# Editing a helical minibinder against an ArnR1-like protein

The target is an ArnR1-like winged helix-turn-helix domain-containing protein, possibly just one domain of it. Its site is mostly helical, a stretch of methionines and aromatic side chains bordered by charged residues.

Target sequence: MKRKRSRTDIIHDMLRCILEKNNRIKPTHLMYKSNLSHSQMNLYLEELLKMGLIGKIAEKGKTLIMTTTKGTDFYRQYSQMREFEKTFGLE

The starting design, a 78-residue minibinder: DSEEFLERFWEALYAELEALAAELEGEEDEEERARRRRELKNALRWARRNLEGILKQWARARRARAEEDEDEDEDDDD

Structure prediction before any mutation:
């Protein structure tokens, strides 16, 4: 049974989805893969840009989303925290 | 420096988590292992709460800088 995601869980999921798509993903695909509504997507995308965790790339008239170095670092560190939780059966 | 805070947060967190995990793995007494497991769980709960607070403060600090930039842009039109 799926538990409600926290704000940081959602940020982590978005960063994971971007990295899984070779660090280049369309905004509509990111929204879909992250299980976000349009309003959530707009909110979180703006926050991630403001925090400097993601950036936009213009490519052949399309806008793609990528992680920054800080975004990739956040993803790695948060993932390791989640692995501690899983390893010790704490979540 | 919000970015520096986040970096220090991760460093401190993993130093503590690794120490607690090592103590748990080396502990043979079942009651003590249960206590050490609770310590680890509490550390992770506090980490999640602190992380959310850090991100909220980070977002507010970046918004404040954006407002300063807007004020500067208004003065540039003359």
């Amino acid at each position: 049974m799926k538990r409600k995601r926290s704000r940081t869980d959602i940020i982590h999921d978005m960063l994971r989805c971007i990295l899984e798509k070779n660090n280049r993903i369309k905004p509509t695909h990111l929204m879909y893969k992250s299980n976000l509504s349009h309003s959530q997507m707009n909110l979180y995308l703006e926050e991630l840009l403001k925090m400097g965790l993601i950036g936009k790339i213009a490519e052949k008239g399309k806008t793609l989303i990528m992680t920054t170095t800080k975004g990739t670092d956040f993803y790695r560190q948060y993932s390791q925290m989640r692995e501690f939780e899983k390893t010790f059966g704490l979540e | 420096d919000s970015e520096e805070f986040l970096e220090r947060f991760w460093e401190a967190l993993y130093a503590e988590l690794e120490a607690l995990a090592a103590e748990l793995e080396g502990e043979e007494d079942e009651e003590e292992r249960a206590r050490r497991r609770r310590e680890l769980k509490n550390a992770l709960r506090w980490a999640r709460r602190n992380l959310e607070g850090i991100l909220k403060q980070w977002a507010r600090a970046r918004r404040a800088r954006a407002e300063e930039d807007e004020d500067e842009d208004e003065d540039d039109d003359d």

All structures and binding changes here are computed, and none has been checked by measurement. A script chooses the edits, always in the binder. Each mutant is compared with the parent sequence, meaning the best design so far.

## The binder's first and second helices

Q: Is tyrosine 14 to leucine predicted to make this binder stickier?

A: No, far less sticky in the model. In the first helix, Tyr14 hydrogen-bonds to the backbone of target Gln77 and Met81 and rests against Gln80, Met81 and Phe84. Leucine has neither ring nor hydroxyl, which may explain the loss, but the mutant cannot be placed reliably on the target. The parent sequence stays.

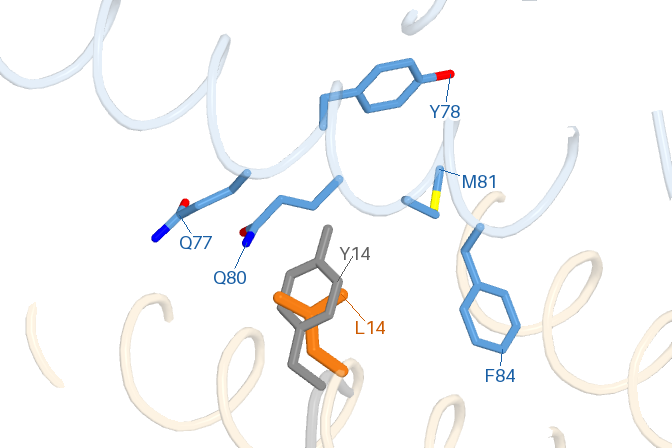
Tyrosine 14 to leucine, with the old side chain gray, the new one orange, and target residues including Gln77, Met81 and Phe84 blue. Dashes in these pictures mark polar contacts in a single prediction; the text follows the consensus of the predictions, so the two can differ.

Q: If we change glutamate 52 to aspartate, do we lose predicted affinity?

A: No, predicted affinity is about the same. In the second helix, Glu52 touches target Thr8, whereas Asp52 lies against target Arg7 and forms a salt bridge with it. The trade appears roughly even, and the edit is not kept.

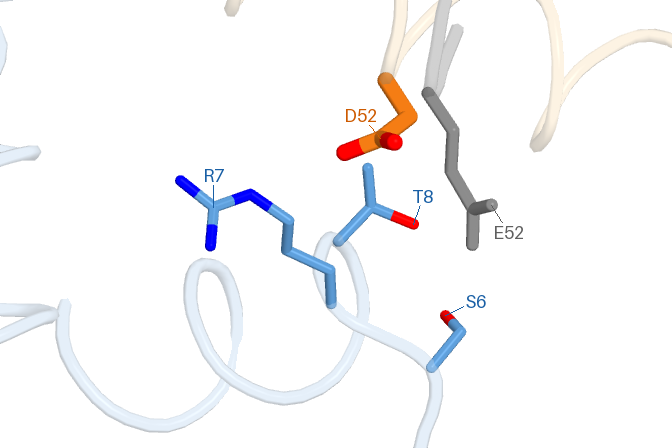
Glutamate 52 to aspartate, with target Ser6, Arg7 and Thr8.

Q: Judge tryptophan 58 to tyrosine with arginine 62 to glycine: does modelled binding drop?

A: No, modelled binding climbs. Late in the second helix, Trp58 only grazes target Met51, Leu53 and Lys70, while Tyr58 settles against Met51. In the following loop, Arg62 contacts target Lys50 and Met51 and hydrogen-bonds to the Lys50 backbone, but also brings a positive charge near target Lys70. Gly62 merely brushes Lys50. Elsewhere, binder Leu51 loses touch with target Thr8 and Phe74.

A better-fitting ring or less repulsion could be responsible, and the edits cannot be credited separately. This mutant becomes the parent sequence.

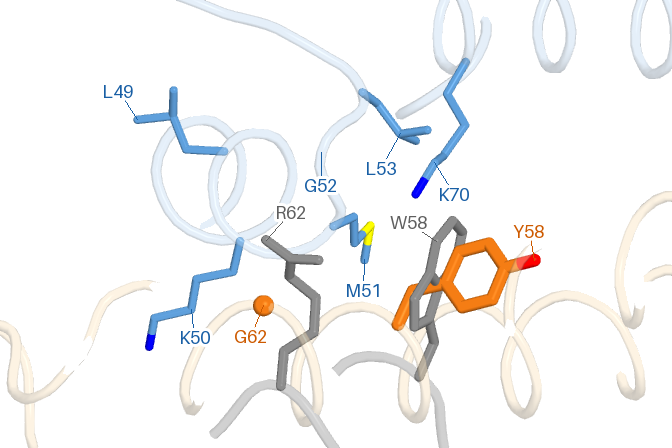
Tryptophan 58 to tyrosine and arginine 62 to glycine, with target Lys50, Met51, Leu53 and Lys70.

Q: Is leucine 51 to serine likely to hurt the modelled interaction?

A: No, it is predicted to help. In the second helix, Leu51 leans on target Tyr78, whereas Ser51 touches target Thr8 and hydrogen-bonds to it. The binder shifts: its Glu52 gains a salt bridge with target Arg7, and its Tyr58 a backbone hydrogen bond with target Lys70. Binder Trp10 leaves target Phe74, Tyr78 and Met81.

A small polar side chain may allow a seating whose polar contacts outweigh the lost packing. Ser51 joins Tyr58 and Gly62 in the parent sequence.

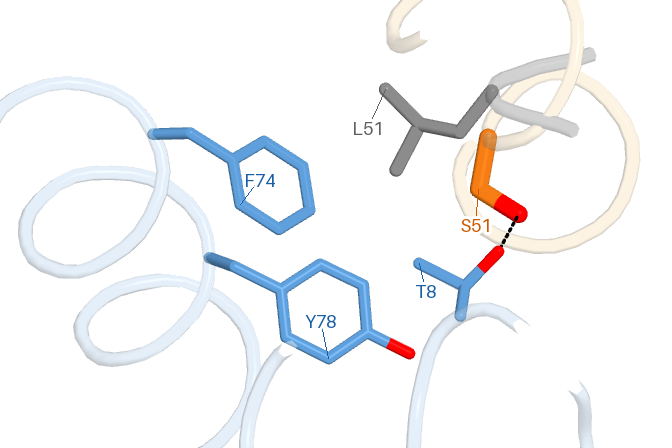
Leucine 51 to serine, with target Thr8, Phe74 and Tyr78.

## Around the target's Phe84 and Phe88

Q: Could leucine 17 to isoleucine with glutamate 67 to arginine cost the binder some predicted grip?

A: Yes, the predicted grip loosens. Leu17 and Ile17, in the first helix, both meet target Phe84, and binder position 67, in the third, has no lasting contact either way. Farther off, binder Ser51 loses its hydrogen bond and packing with target Thr8. Isoleucine branches close to the backbone and might alter the seating, but either edit could be responsible. Neither is kept.

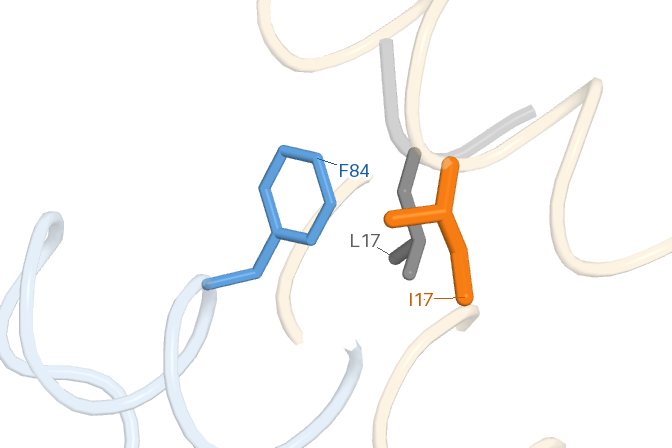
Leucine 17 to isoleucine, with target Phe84.

Q: Should I expect leucine 24 to tyrosine with alanine 59 to glutamate to leave binding intact, or change it?

A: Expect a change, much for the worse. Binder position 24, in the first helix, touches target Phe88 before and after. In the second helix, Glu59 keeps alanine's contact with target Met51 and adds a salt bridge to target Arg7, but approaches the like charge of target Glu47. Binder Ser51 parts from target Thr8. Repulsion or crowding may outweigh the new bridge, though this pair alone cannot show that. Both edits are dropped.

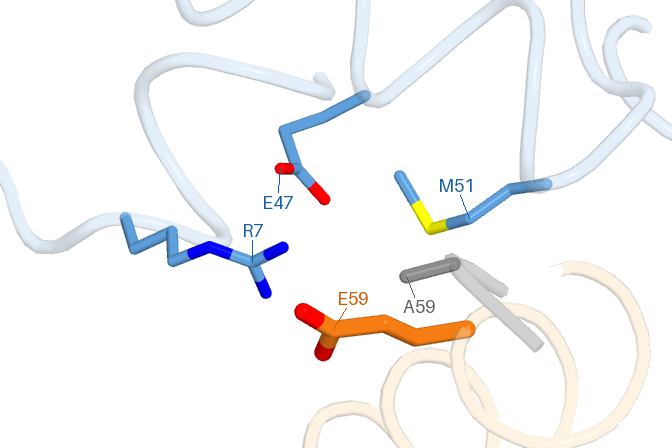
Alanine 59 to glutamate, with the old binder laid onto the new pose beside target Arg7, Glu47 and Met51.

Q: Does tyrosine 14 to leucine with lysine 41 to arginine make the modelled binder stickier?

A: No, it is predicted to be less sticky. Leu14 touches target Gln77 and Met81 but lacks tyrosine's hydrogen bonds and its contacts with target Gln80 and Phe84. In the second helix, Arg41 hardly reaches target Leu90, where Lys41 rests. Binder Trp10 regains some packing, while Ser51 loses target Thr8. The missing tyrosine is a plausible cause, and the parent sequence stays.

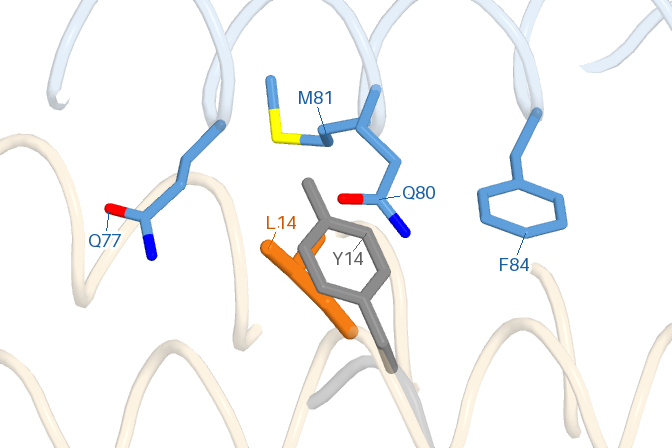
Tyrosine 14 to leucine, with target Gln77, Gln80, Met81 and Phe84.

Q: If we change tyrosine 14 to lysine and lysine 41 to arginine, do we lose predicted affinity?

A: Yes, predicted affinity falls sharply. Of tyrosine's target partners, Lys14 retains only Gln80, while Arg41 maintains the contact with target Leu90. Binder Tyr58 also loses its hydrogen bonds with target Lys70 and Asp73. A flexible, charged chain seems a poor substitute for a ring beside target Met81 and Phe84. Neither edit is kept.

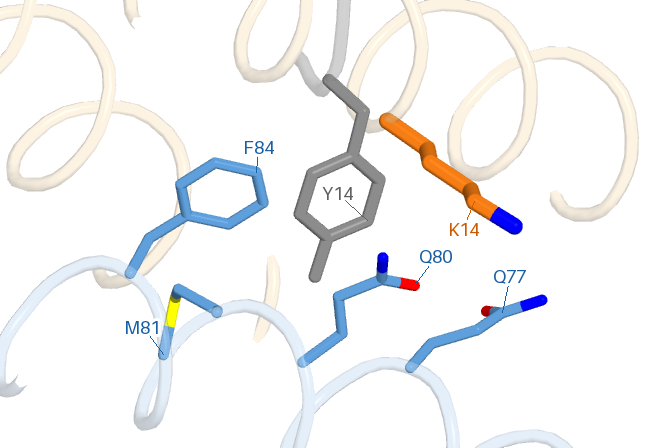
Tyrosine 14 to lysine, with target Gln77, Gln80, Met81 and Phe84.

Q: Judge leucine 17 to isoleucine with alanine 64 to arginine: does computed binding drop?

A: Yes, computed binding drops. Ile17 still meets target Phe84, and binder position 64, in the third helix, has no stable partner before or after. Binder Tyr14 loses its hydrogen bond to the backbone of target Met81, and Ser51 loses target Thr8. Suspicion falls on isoleucine, now shared by two poorer mutants, although neither isolates it. The parent sequence stays.

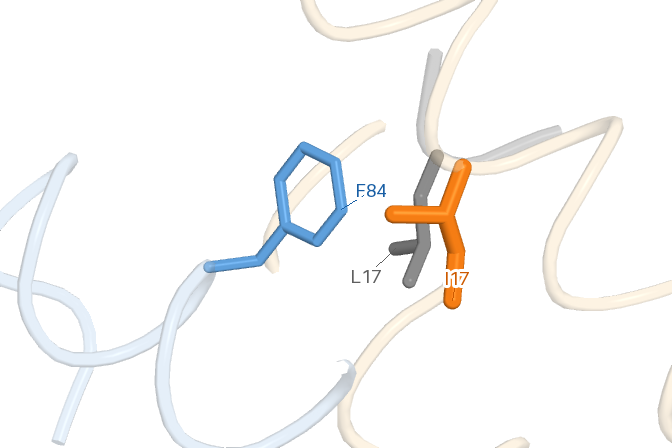
Leucine 17 to isoleucine, with target Phe84.

Q: Is glutamate 25 to leucine with alanine 66 to glutamate likely to hurt the modelled interaction?

A: Yes, it is predicted to hurt badly. In the first helix, Leu25 touches target Phe88, as Glu25 does. In the third, Glu66 forms a salt bridge with target Lys50, where alanine has no regular contact. Binder Ser51 swaps target Thr8 for Phe74 and Tyr78, which may suit its hydroxyl less. The contacts at the edited positions do not explain so large a loss. Both edits are dropped.

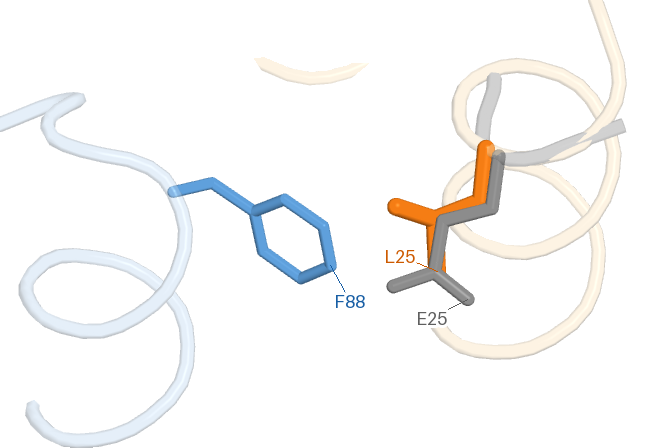
Glutamate 25 to leucine, with target Phe88.

## The middle of the interface and its outskirts

Q: Could glutamate 31 to alanine cost the binder some predicted grip?

A: No, the predicted grip stays about as before. Neither side chain at this second-helix position holds a contact with the target, so its charge probably matters little. The edit is not kept.

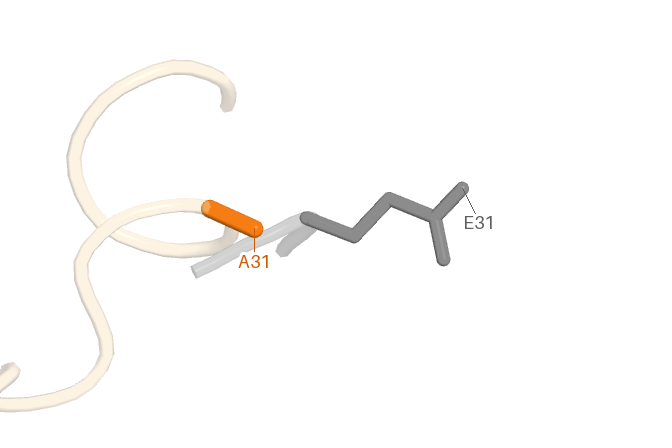
Glutamate 31 to alanine, with no target residue near enough to draw.

Q: Should I expect tyrosine 14 to leucine with alanine 66 to glutamate to leave binding intact, or change it?

A: Expect a change for the worse. Leu14 lies against target Gln77, Gln80 and Met81, without tyrosine's hydrogen bonds or Phe84 contact. Glu66 only skims target Lys50. The binder shifts, its Lys41 leaving target Leu90 and its Ser51 leaving target Thr8. Every mutant lacking Tyr14 so far fares worse, suggesting that its ring and hydroxyl are hard to replace. The parent sequence stays.

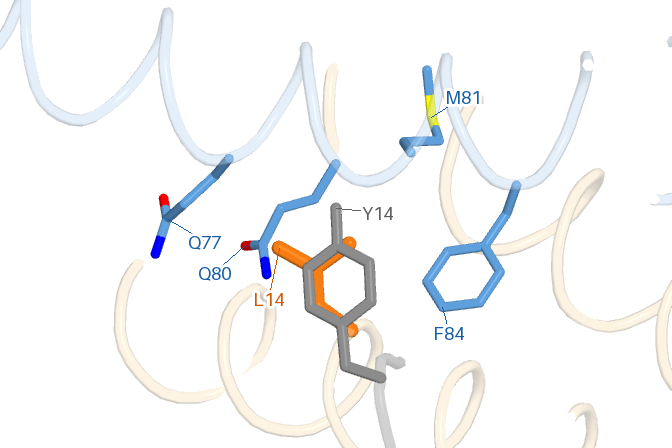
Tyrosine 14 to leucine, with target Gln77, Gln80, Met81 and Phe84.

Q: Is glutamate 52 to arginine predicted to make this binder stickier?

A: No, less sticky in the model. Glu52 lies against target Arg7 in a salt bridge, whereas Arg52 just grazes target Thr8. Since aspartate is tolerated in the starting design, negative charge seems to matter more here than exact length. The edit is dropped.

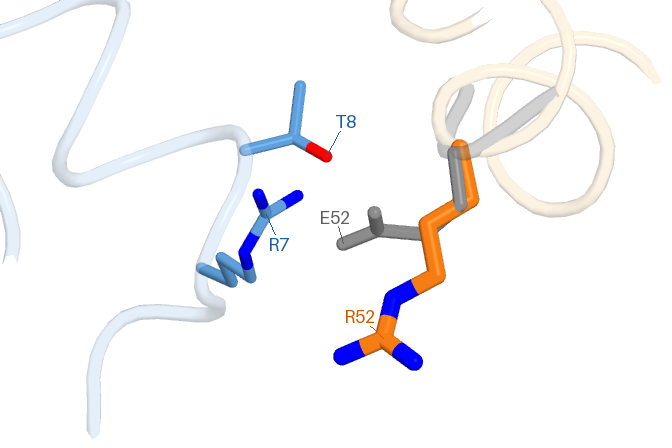
Glutamate 52 to arginine, with target Arg7 and Thr8.

Q: If we change alanine 61 to phenylalanine, do we lose predicted affinity?

A: Yes, predicted affinity falls steeply. This loop position keeps its backbone hydrogen bond with target Lys70. However, binder Tyr58 loses its own bond to Lys70 and its packing against target Asp73, and Glu52 no longer rests on target Arg7. The bulky ring may unsettle the neighbouring helix end. The parent sequence stays.

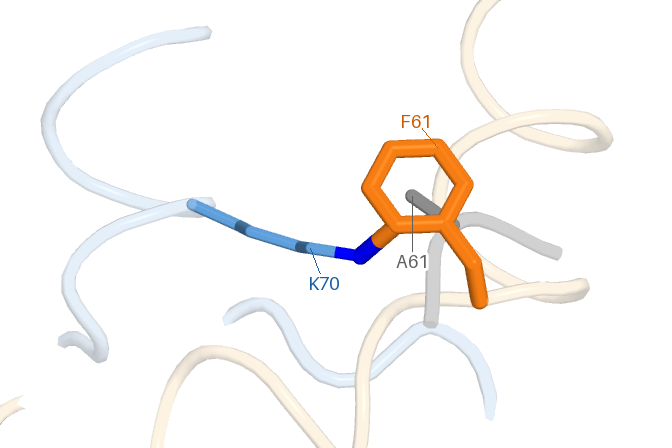
Alanine 61 to phenylalanine, with target Lys70.

Q: Judge the arginine 45 to glutamate mutant: does computed binding drop?

A: No, computed binding holds about steady. Neither residue at this second-helix position engages the target consistently, which probably explains why reversing the charge does so little. The edit is not kept.

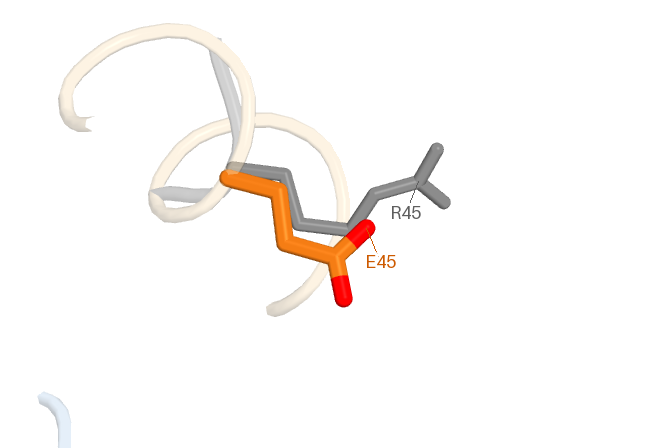
Arginine 45 to glutamate, with no target residue near enough to draw.

## Beside the target's Met51 and Phe88

Q: Is alanine 59 to asparagine likely to hurt the modelled interaction?

A: Yes, the predicted harm is large. Asn59 still meets target Met51, but binder Ser51 loses target Thr8 and Glu52 stops packing against target Arg7. Binder Glu3 gains a salt bridge with target Lys70, while Glu7 nears the like charge of target Asp73. A larger, polar side chain may fit poorly against the methionine and disturb the seating. The edit is dropped.

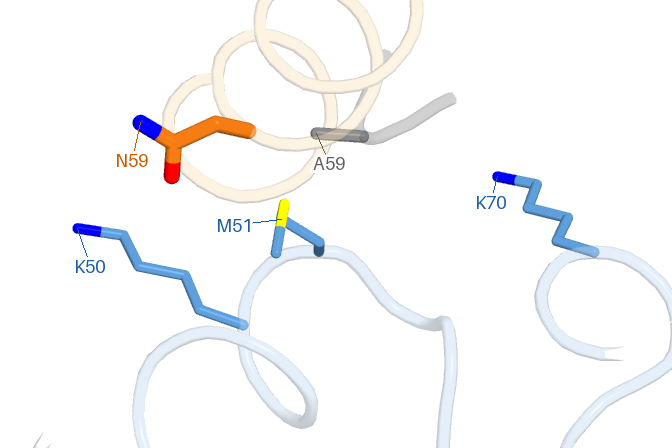
Alanine 59 to asparagine, with target Lys50, Met51 and Lys70.

Q: Could leucine 24 to tyrosine alone cost the binder some predicted grip?

A: No, the predicted grip is much as before. Both side chains offer a hydrophobic surface to target Phe88. This points to alanine 59 to glutamate as the likely source of the loss in the earlier pair. The parent sequence stays.

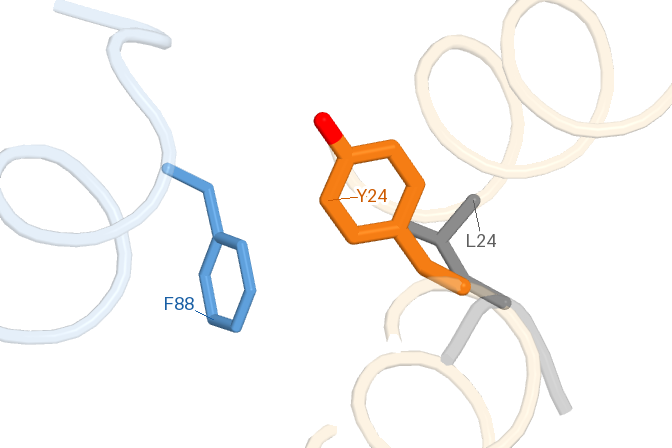
Leucine 24 to tyrosine, with target Phe88.

## The whole interface

The best design carries leucine 51 to serine, tryptophan 58 to tyrosine and arginine 62 to glycine. It is predicted to bind far better than the start, with a confidently modelled interface.

Final sequence: DSEEFLERFWEALYAELEALAAELEGEEDEEERARRRRELKNALRWARRNSEGILKQYARAGRARAEEDEDEDEDDDD

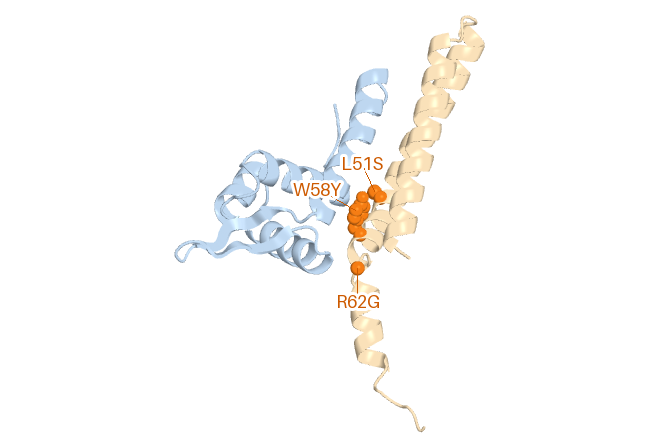
The final complex, with the target pale blue, the binder pale orange and side chains that differ from the start as orange spheres.

On the binder's first helix, the predictions favor tyrosine at 14, which combines ring packing with hydrogen bonds to the target backbone. They tentatively prefer leucine to isoleucine at 17, and accept leucine or tyrosine at 24. On the second helix, Arg37, Leu40, Lys41 and Leu44 together cover target Phe84, Phe88 and Leu90, while Arg48 forms salt bridges with target Asp9 and Glu85. None of these is edited alone.

Farther along the binder, the predictions favor a small hydroxyl side chain at 51 for target Thr8, an acid at 52 for target Arg7, and alanine at 59 and 61. They also favor the pairing of Gly62 with Tyr58, which ends up against target Leu53, Lys70, Asp73 and Phe74.

They argue against leucine or lysine at binder position 14, positive charge at 52, larger polar residues at 59, a bulky ring at 61, and Leu25 combined with Glu66. Many poorer mutants keep or add a local contact while losing the bond between binder Ser51 and target Thr8, so judge each edit across the whole modelled interface.